Side-chain substitutions in a minibinder against IalB

The target is the invasion associated locus B (IalB) protein from Rhodobacterales.

Target sequence: MRSITKFSTALLAATLLAGPALSQDDLDMGAETAPAEPQAGQSYAKEEVGDWTVECIKTETGEDEPCQMTQLMTQDDGNPIATASFFKTPEGSQAVAGANIMVPLETLLPAGLRINVDGNEDKVYNFTTCNRAGCVARVGFSQADLDAFKAGSTANLTIRPFAAPDVEVPMSLSLTGFTAAFEQVTVPTAAAQPAAEPAEPSEN

Starting minibinder, 72 residues: SVEEDARQLAALEEAFDDASPEELQEIWRRLVDLFQRALAGESGKDSELMKRFFRFIQRMQFKMGKNGIPSQ

Predicted starting complex, target first:
């Protein structure tokens, strides 16, 4: 929440520049010091919904903006360890929703990413790729999975470090505000959204 | 140091606002290099600075996927 508050405070400061100086009675002086609002093509935090941030890409018209919902996952000491970005899948996909979950480098990949909602049955998902920021699981969700997220309080995620494979590293994803945030997530075009499954290189 | 890493992060955040698709690739490279150094140093224990890193990484991955650069 505070990061969105800080972001909103910065925007409010720039908005104050636009608001109090009503130009109708002033001869317009011309120069704007800083726009508070995102320009077309920029990403921005559209709304905080519970523990979720709805993040969008600005369009010229404000219509058809691609939007996802995001959350940072922290360890017990408050340090961030992972990110979650939830999205809707294109029409015709087997999954009805998906997520990009990024965890630290040197995670034991064959153990996968284990997820449950409120301690119910675990599912294990494969990691797809790593970049220099972390290892990513592109997770696809059935309607039943999505319904569980909407009804739940906490998603529990678990990974294992490569160097200490008997150790489980728990991460918690708050589902507070999930349903309302998810309603603001957009259905992307197929070209603009990663599929719920990884794209394979074509040849042997 | 924490302050130097924060300054470099802020410079990347500022460059991102108006970045072309080609500039996004360079900003990403610099961001992940900075992130790895920050993790290994004192900044890795500063939770507020690390949250800024993670949020910016998410913003860039979202934007870069929209620019026709798919997630790996």
């Amino acid at each position: 929440m505070r990061s969105i508050t800080k972001f909103s405070t910065a925007l409010l400061a720039a908005t104050l520049l636009a608001g109090p100086a009503l130009s109708q009675d002033d001869l317009d002086m011309g120069a704007e010091t800083a726009p508070a609002e995102p320009q077309a093509g920029q990403s921005y935090a559209k709304e905080e919904v519970g523990d979720w941030t709805v993040e969008c890409i600005k369009t010229e018209t404000g219509e058809d903006e691609p939007c996802q919902m995001t959350q940072l996952m922290t360890q017990d000491d408050g340090n961030p360890i992972a990110t979650a970005s939830f999205f809707k899948t294109p029409e015709g996909s087997q999954a009805v929703a998906g997520a990009n979950i990024m965890v630290p480098l040197e995670t034991l990949l064959p153990a996968g990413l284990r997820i449950n909602v409120d301690g119910n049955e675990d599912k294990v998902y494969n990691f797809t790729t790593c970049n220099r920021a972390g290892c990513v699981a592109r997770v696809g969700f059935s309607q039943a999975d999505l319904d569980a997220f909407k009804a739940g309080s906490t998603a529990n995620l678990t990974i294992r470090p490569f160097a200490a494979p008997d150790v489980e590293v728990p991460m918690s994803l708050s589902l507070t505000g999930f349903t309302a945030a998810f309603e603001q997530v957009t259905v992307p075009t197929a070209a603009a959204q990663p599929a719920a499954e990884p794209a394979e290189p074509s040849e042997n | 140091s924490v302050e130097e890493d924060a300054r470099q992060l802020a410079a990347l955040e500022e460059a991102f606002d108006d970045a072309s698709p080609e500039e996004l690739q360079e900003i990403w490279r610099r961001l992940v290099d900075l992130f790895q150094r920050a993790l290994a140093g004192e900044s890795g224990k500063d939770s507020e600075l690390m949250k800024r890193f993670f949020r910016f990484i998410q913003r860039m991955q979202f934007k870069m996927g929209k620019n026709g650069i798919p997630s790996q």

All structures and effects on binding described here are computed, and none is measured.

1. The K51L variant's affinity for the target is estimated to be far lower than that of the starting design, which serves as the reference. K51, in binder helix 3, lies against target L72 and P80, whereas the leucine variant has no reliable placement on the target. Lysine may suit this spot because it combines a nonpolar stem with a charged tip that tolerates solvent.

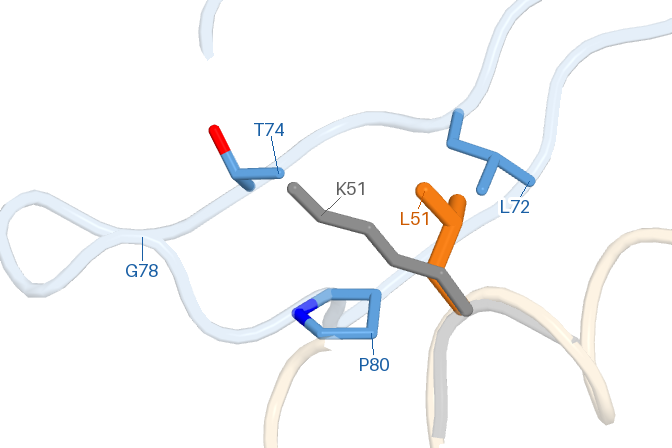
K51L overlaid on the reference pose, with the old side chain in gray, the new one in orange and target L72, T74, G78 and P80 in blue. In every panel, a dashed line is a polar contact in that particular model; the discussion ignores those that don't recur across predictions.

2. With F62K in place, the binder is predicted to underperform the reference by a wide margin. F62, in helix 3, covers target E55, C56, I57, P66, C67 and Q68, and with lysine there the binding mode becomes uncertain. A flexible, charged chain is probably a poor replacement for a flat ring on this broad patch.

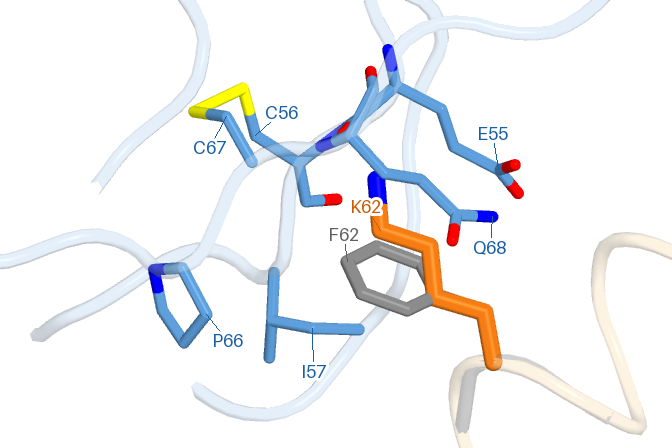
F62K on the reference pose, with target E55, C56, I57, P66, C67 and Q68.

3. Next to the reference, the D18A/F54A/S71P/Q72N variant is expected to bind far worse. In the reference, binder D18 hydrogen-bonds to target Q42, and F54 rests on target L72 and P80 through T83. In the binder's tail, S71 grazes target N100 and R138, and Q72 meets T129. The variant cannot be placed reliably. Loss of the large F54 side chain is a plausible cause, but its effect is not isolated.

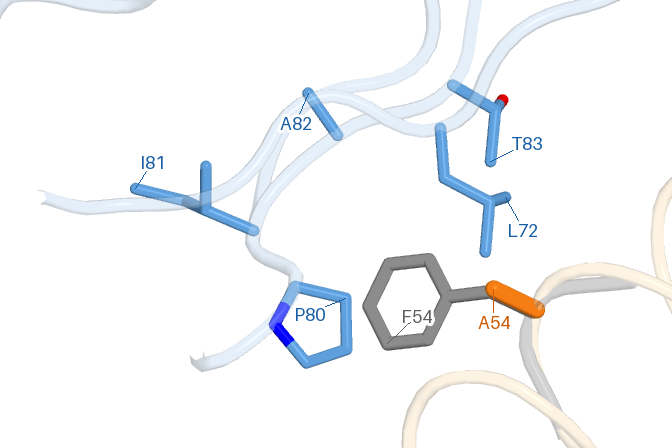
F54A on the reference pose, with target L72 and P80 through T83.

4. The Q36Y variant's affinity is estimated to be far below that of the reference. Q36, in binder helix 2, lies against target R132 and hydrogen-bonds to its backbone. The variant's position on the target is uncertain, perhaps because a rigid, bulky ring cannot reproduce the geometry of the glutamine amide.

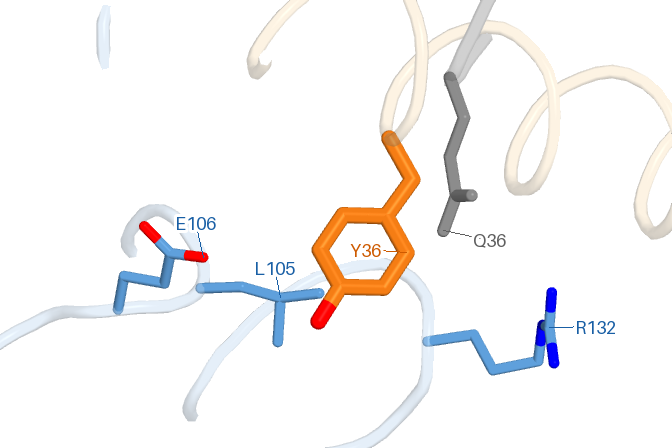
Q36Y with target L105, E106 and R132.

5. With K51V in place, the binder is predicted to fall far short of the reference. No dependable model shows whether valine keeps the contacts with target L72 and P80. Two aliphatic replacements now fare alike, which suggests that hydrophobicity does not make up for lysine's reach or charge.

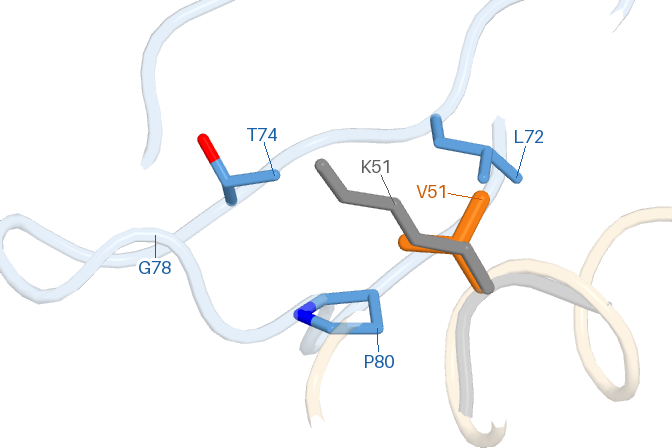
K51V on the reference pose, with target L72, T74, G78 and P80.

6. Compared with the reference, the R55N variant is modelled to bind worse. R55, in helix 3, leans on target L72, which the shorter asparagine hardly reaches. The hydrogen bond from binder D18 to target Q42 and the contact of binder F54 with target A82 also disappear. Arginine's length may help cover L72.

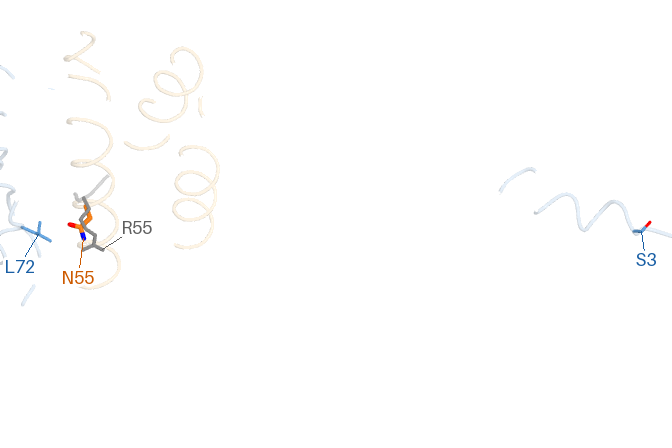
R55N with target S3 and L72.

7. The S71Q variant's estimated affinity is close to that of the reference. S71, in the binder's tail, only brushes target N100 and R138, and glutamine finds no lasting partner, although the binder shifts on the target. Neither side chain appears to contribute much, and the substitution is not kept.

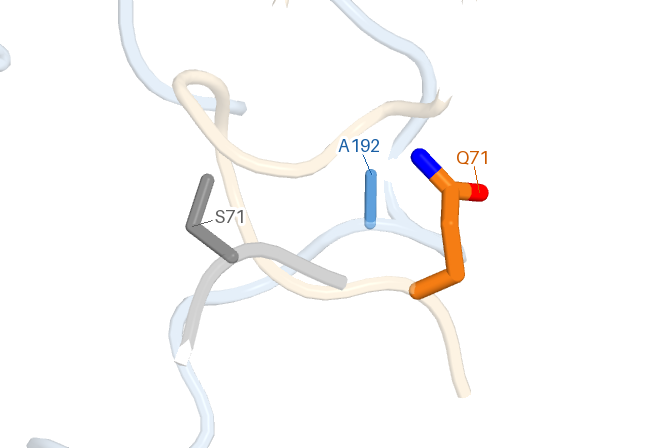
S71Q near target A192, with the reference binder overlaid on the variant's pose.

8. With D33E, S47A, K51R and F62L in place, the binder is predicted to underperform the reference severely. In the reference, binder D33 forms a salt bridge with target R132 and binder S47 touches target N79, alongside the K51 and F62 contacts already described. The variant has no well-defined binding mode. Each substitution is fairly conservative, so exact shape may matter, but the loss cannot be assigned to any one.

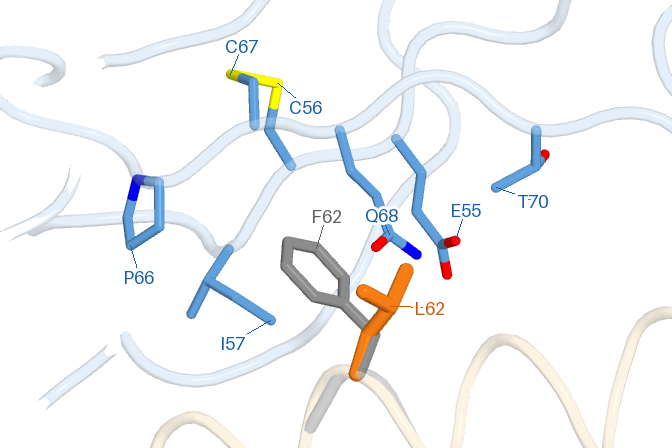
F62L on the reference pose, with target E55 through I57, P66 through Q68, and T70.

9. Next to the reference, the F54Y variant is predicted to bind far better. This helix 3 position keeps its contacts with target L72, P80, I81 and T83, gives up A82 and now reaches M102. The hydroxyl lengthens the side chain and may improve its fit on this largely nonpolar strand surface. The F54Y variant becomes the reference.

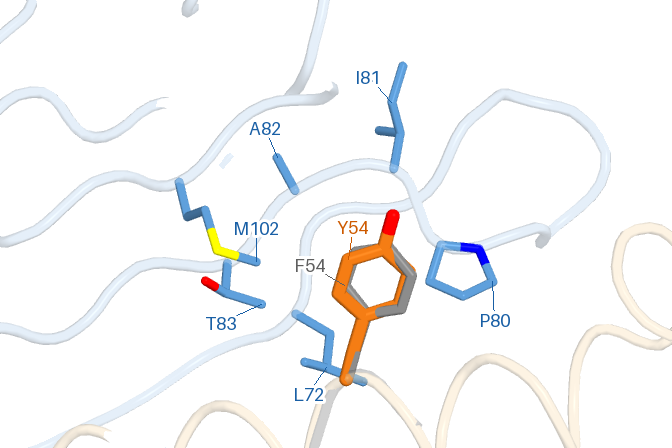
F54Y with target L72, P80 through T83, and M102.

10. The V32W/D46Y/F62L/K63N variant's affinity is estimated to be far lower than that of the reference. Before substitution, binder V32 lies against target R132, K63 hydrogen-bonds to the backbone of target G41, and loop residue D46 has no stable contact. The variant's placement is unresolved. Crowding at position 32, loss of the F62 ring and a shorter reach at 63 could each contribute.

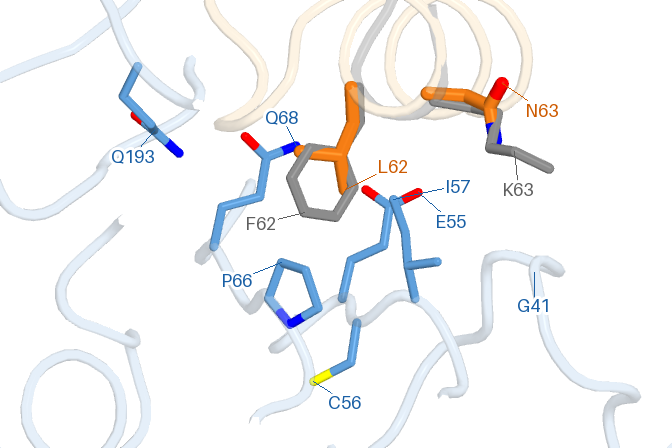
F62L and K63N on the reference pose, with target G41, E55, I57, P66 and Q68.

11. With W28H, D33W, R59N and F62L in place, the binder is expected to trail the reference by a large margin. In the reference, binder W28 rests on target A133, and R59 hydrogen-bonds to both the backbone and side chain of target S43. The salt-bridging D33 and the F62 ring are replaced too, and no trustworthy complex emerges, so the effects cannot be separated.

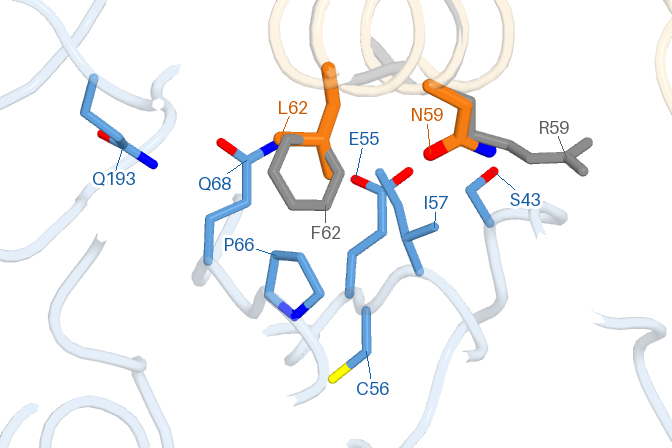
F62L and R59N on the reference pose, with target S43, E55, I57, P66 and Q68.

12. Relative to the reference, the M50W variant is computed to bind far worse. M50, in helix 3, sits against target P80, while the tryptophan variant has no clear position on the target. A rigid indole may be too large for a space that flexible methionine can fit.

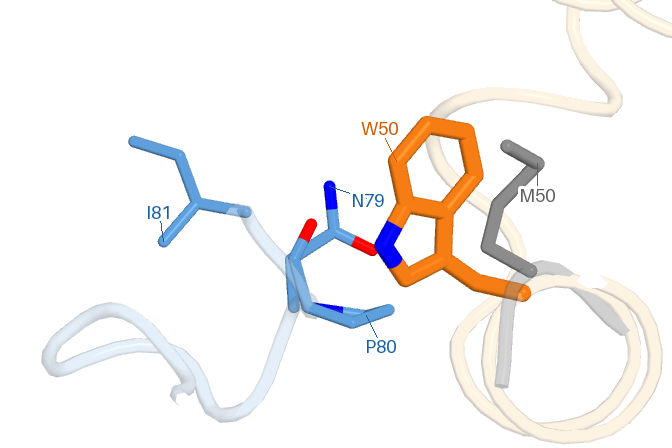
M50W on the reference pose, with target N79, P80 and I81.

13. The D18H/M50V/R55M/K66Y variant's affinity is estimated to be far below that of the reference. Binder H18 and M55 lose contact with target Q42 and L72, respectively, and binder Q58 loses its hydrogen bond to the backbone of target A84. V50 still touches target P80, and Y66 adds target A192 to I57 and P66. New hydrogen bonds join binder Y54 to the target I81 backbone and binder Q61 to target N131. These gains apparently do not offset the losses, though no single substitution can be blamed.

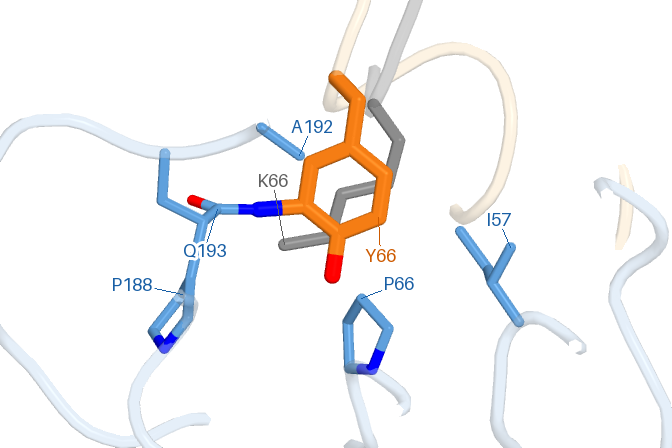
K66Y with target I57, P66, P188, A192 and Q193.

14. With Y54F, R59K, F62L and K63V in place, the binder is predicted to underperform the reference greatly. These helix 3 substitutions undo the favorable tyrosine, remove the F62 ring and alter the residues that hydrogen-bond to target S43 and G41. The resulting complex is too uncertain to interpret. The reversion probably contributes, given variant 9, but the share of the others is unknown.

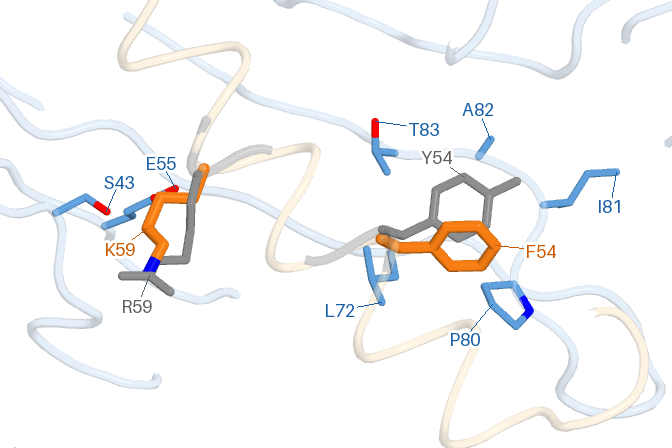
Y54F and R59K on the reference pose, with target S43, E55, L72 and P80 through T83.

15. Next to the reference, the D33Q variant is modelled to bind far worse. The salt bridge from helix 2 to target R132 disappears, and glutamine makes no persistent contact. Binder Y54 gains a hydrogen bond to the target I81 backbone, while binder D18 loses its bond to target Q42. The likeliest explanation is that a neutral amide cannot replace the charge pairing with R132.

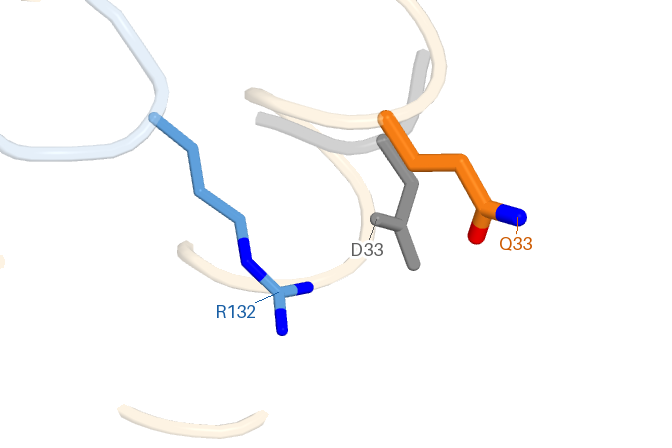
D33Q with target R132.

16. The K63G variant's estimated affinity is far lower than that of the reference. Glycine lacks the side chain that bonds to the backbone of target G41, and the binder can no longer be positioned with confidence. It may also loosen helix 3 directly beside F62.

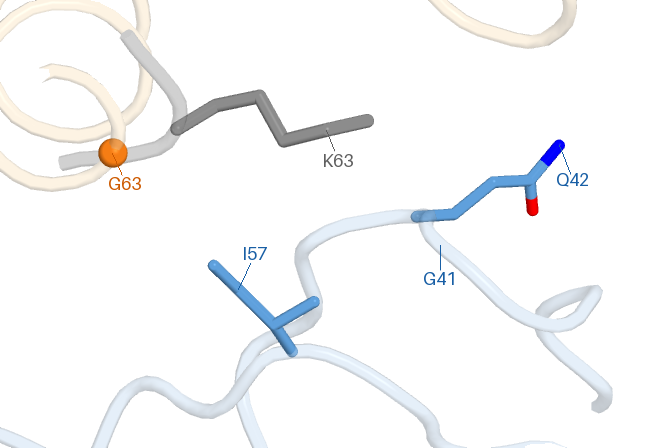
K63G on the reference pose, with target G41, Q42 and I57.

17. With D17E, V32A, Y54L and S71P in place, the binder is predicted to outperform the reference. E17, in helix 1, retains the hydrogen bond from its backbone to target Q42, and A32 still meets target R132. L54 keeps target L72, P80 and T83 but not I81 or M102. P71 only grazes target N131, to which the S71 backbone bonds in the reference. Binder Q36 gains a hydrogen bond to the target A133 backbone, the backbones of binder Q72 and target R132 pair, and binder D18 releases target Q42. A closer fit around R132 and A133 may explain the gain, but no substitution can be credited alone. All four are carried forward.

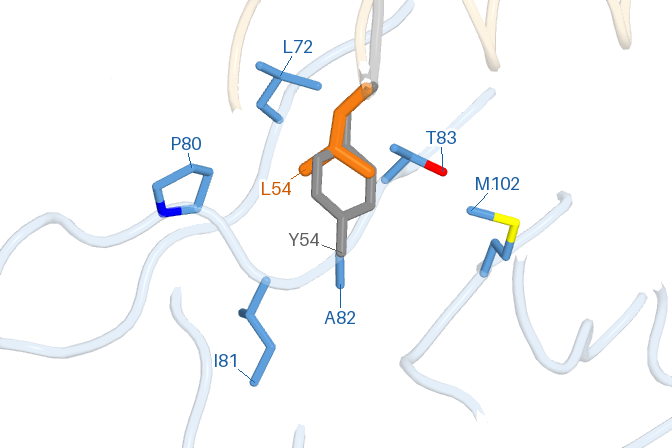
Y54L with target L72, P80 through T83, and M102.

Variant 17 ranks best overall. It differs from the starting design by D17E, V32A, F54L and S71P, has a confidently modelled interface, and is predicted to bind far better than the start.

Final sequence: SVEEDARQLAALEEAFEDASPEELQEIWRRLADLFQRALAGESGKDSELMKRFLRFIQRMQFKMGKNGIPPQ

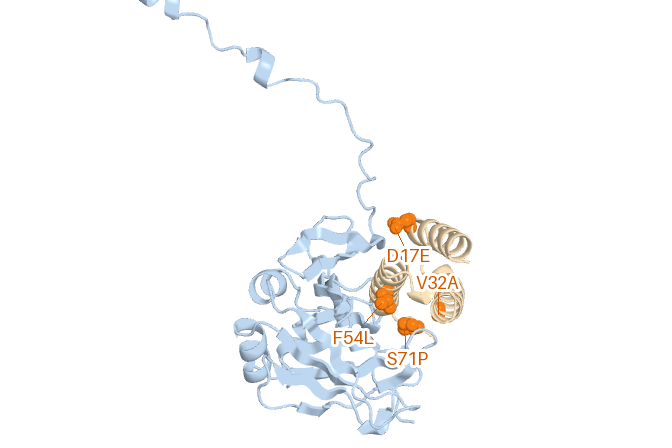
The final complex, with the target in pale blue, the binder in pale orange and the side chains that differ from the start as orange spheres.

The predictions favor a binder that lays helix 3 across the target's strands. They prefer an aromatic ring at binder position 62, over target E55 to I57 and P66 to Q68, and long, basic side chains at 51 and 55, beside target L72. Position 54 appears to need a substantial, mostly nonpolar side chain against target L72, P80 and T83. Tyrosine ranks far above phenylalanine there, yet the leucine in the best design indicates that a ring is not essential. Flexible methionine is preferred to tryptophan at 50. Long polar side chains at 58, 59 and 63 hydrogen-bond to the target backbone at A84, S43 and G41, respectively, although only 63 is tested alone.

Helix 2 holds the target loop containing R132 and A133. Here the predictions favor a negative charge at binder position 33 and a hydrogen-bonding amide at 36, with W28 and F35 providing nonpolar contact and alanine sufficing at 32 in the best design. The binder's D18 hydrogen bond and S71 side chain appear dispensable. The predictions argue against leucine or valine at 51, a bulky ring at 36 or 50, a neutral amide at 33, a short side chain at 55, lysine at 62 and glycine at 63. Leucine at 62 is also suspect, since every variant carrying it ranks far lower, though always in combination with other substitutions.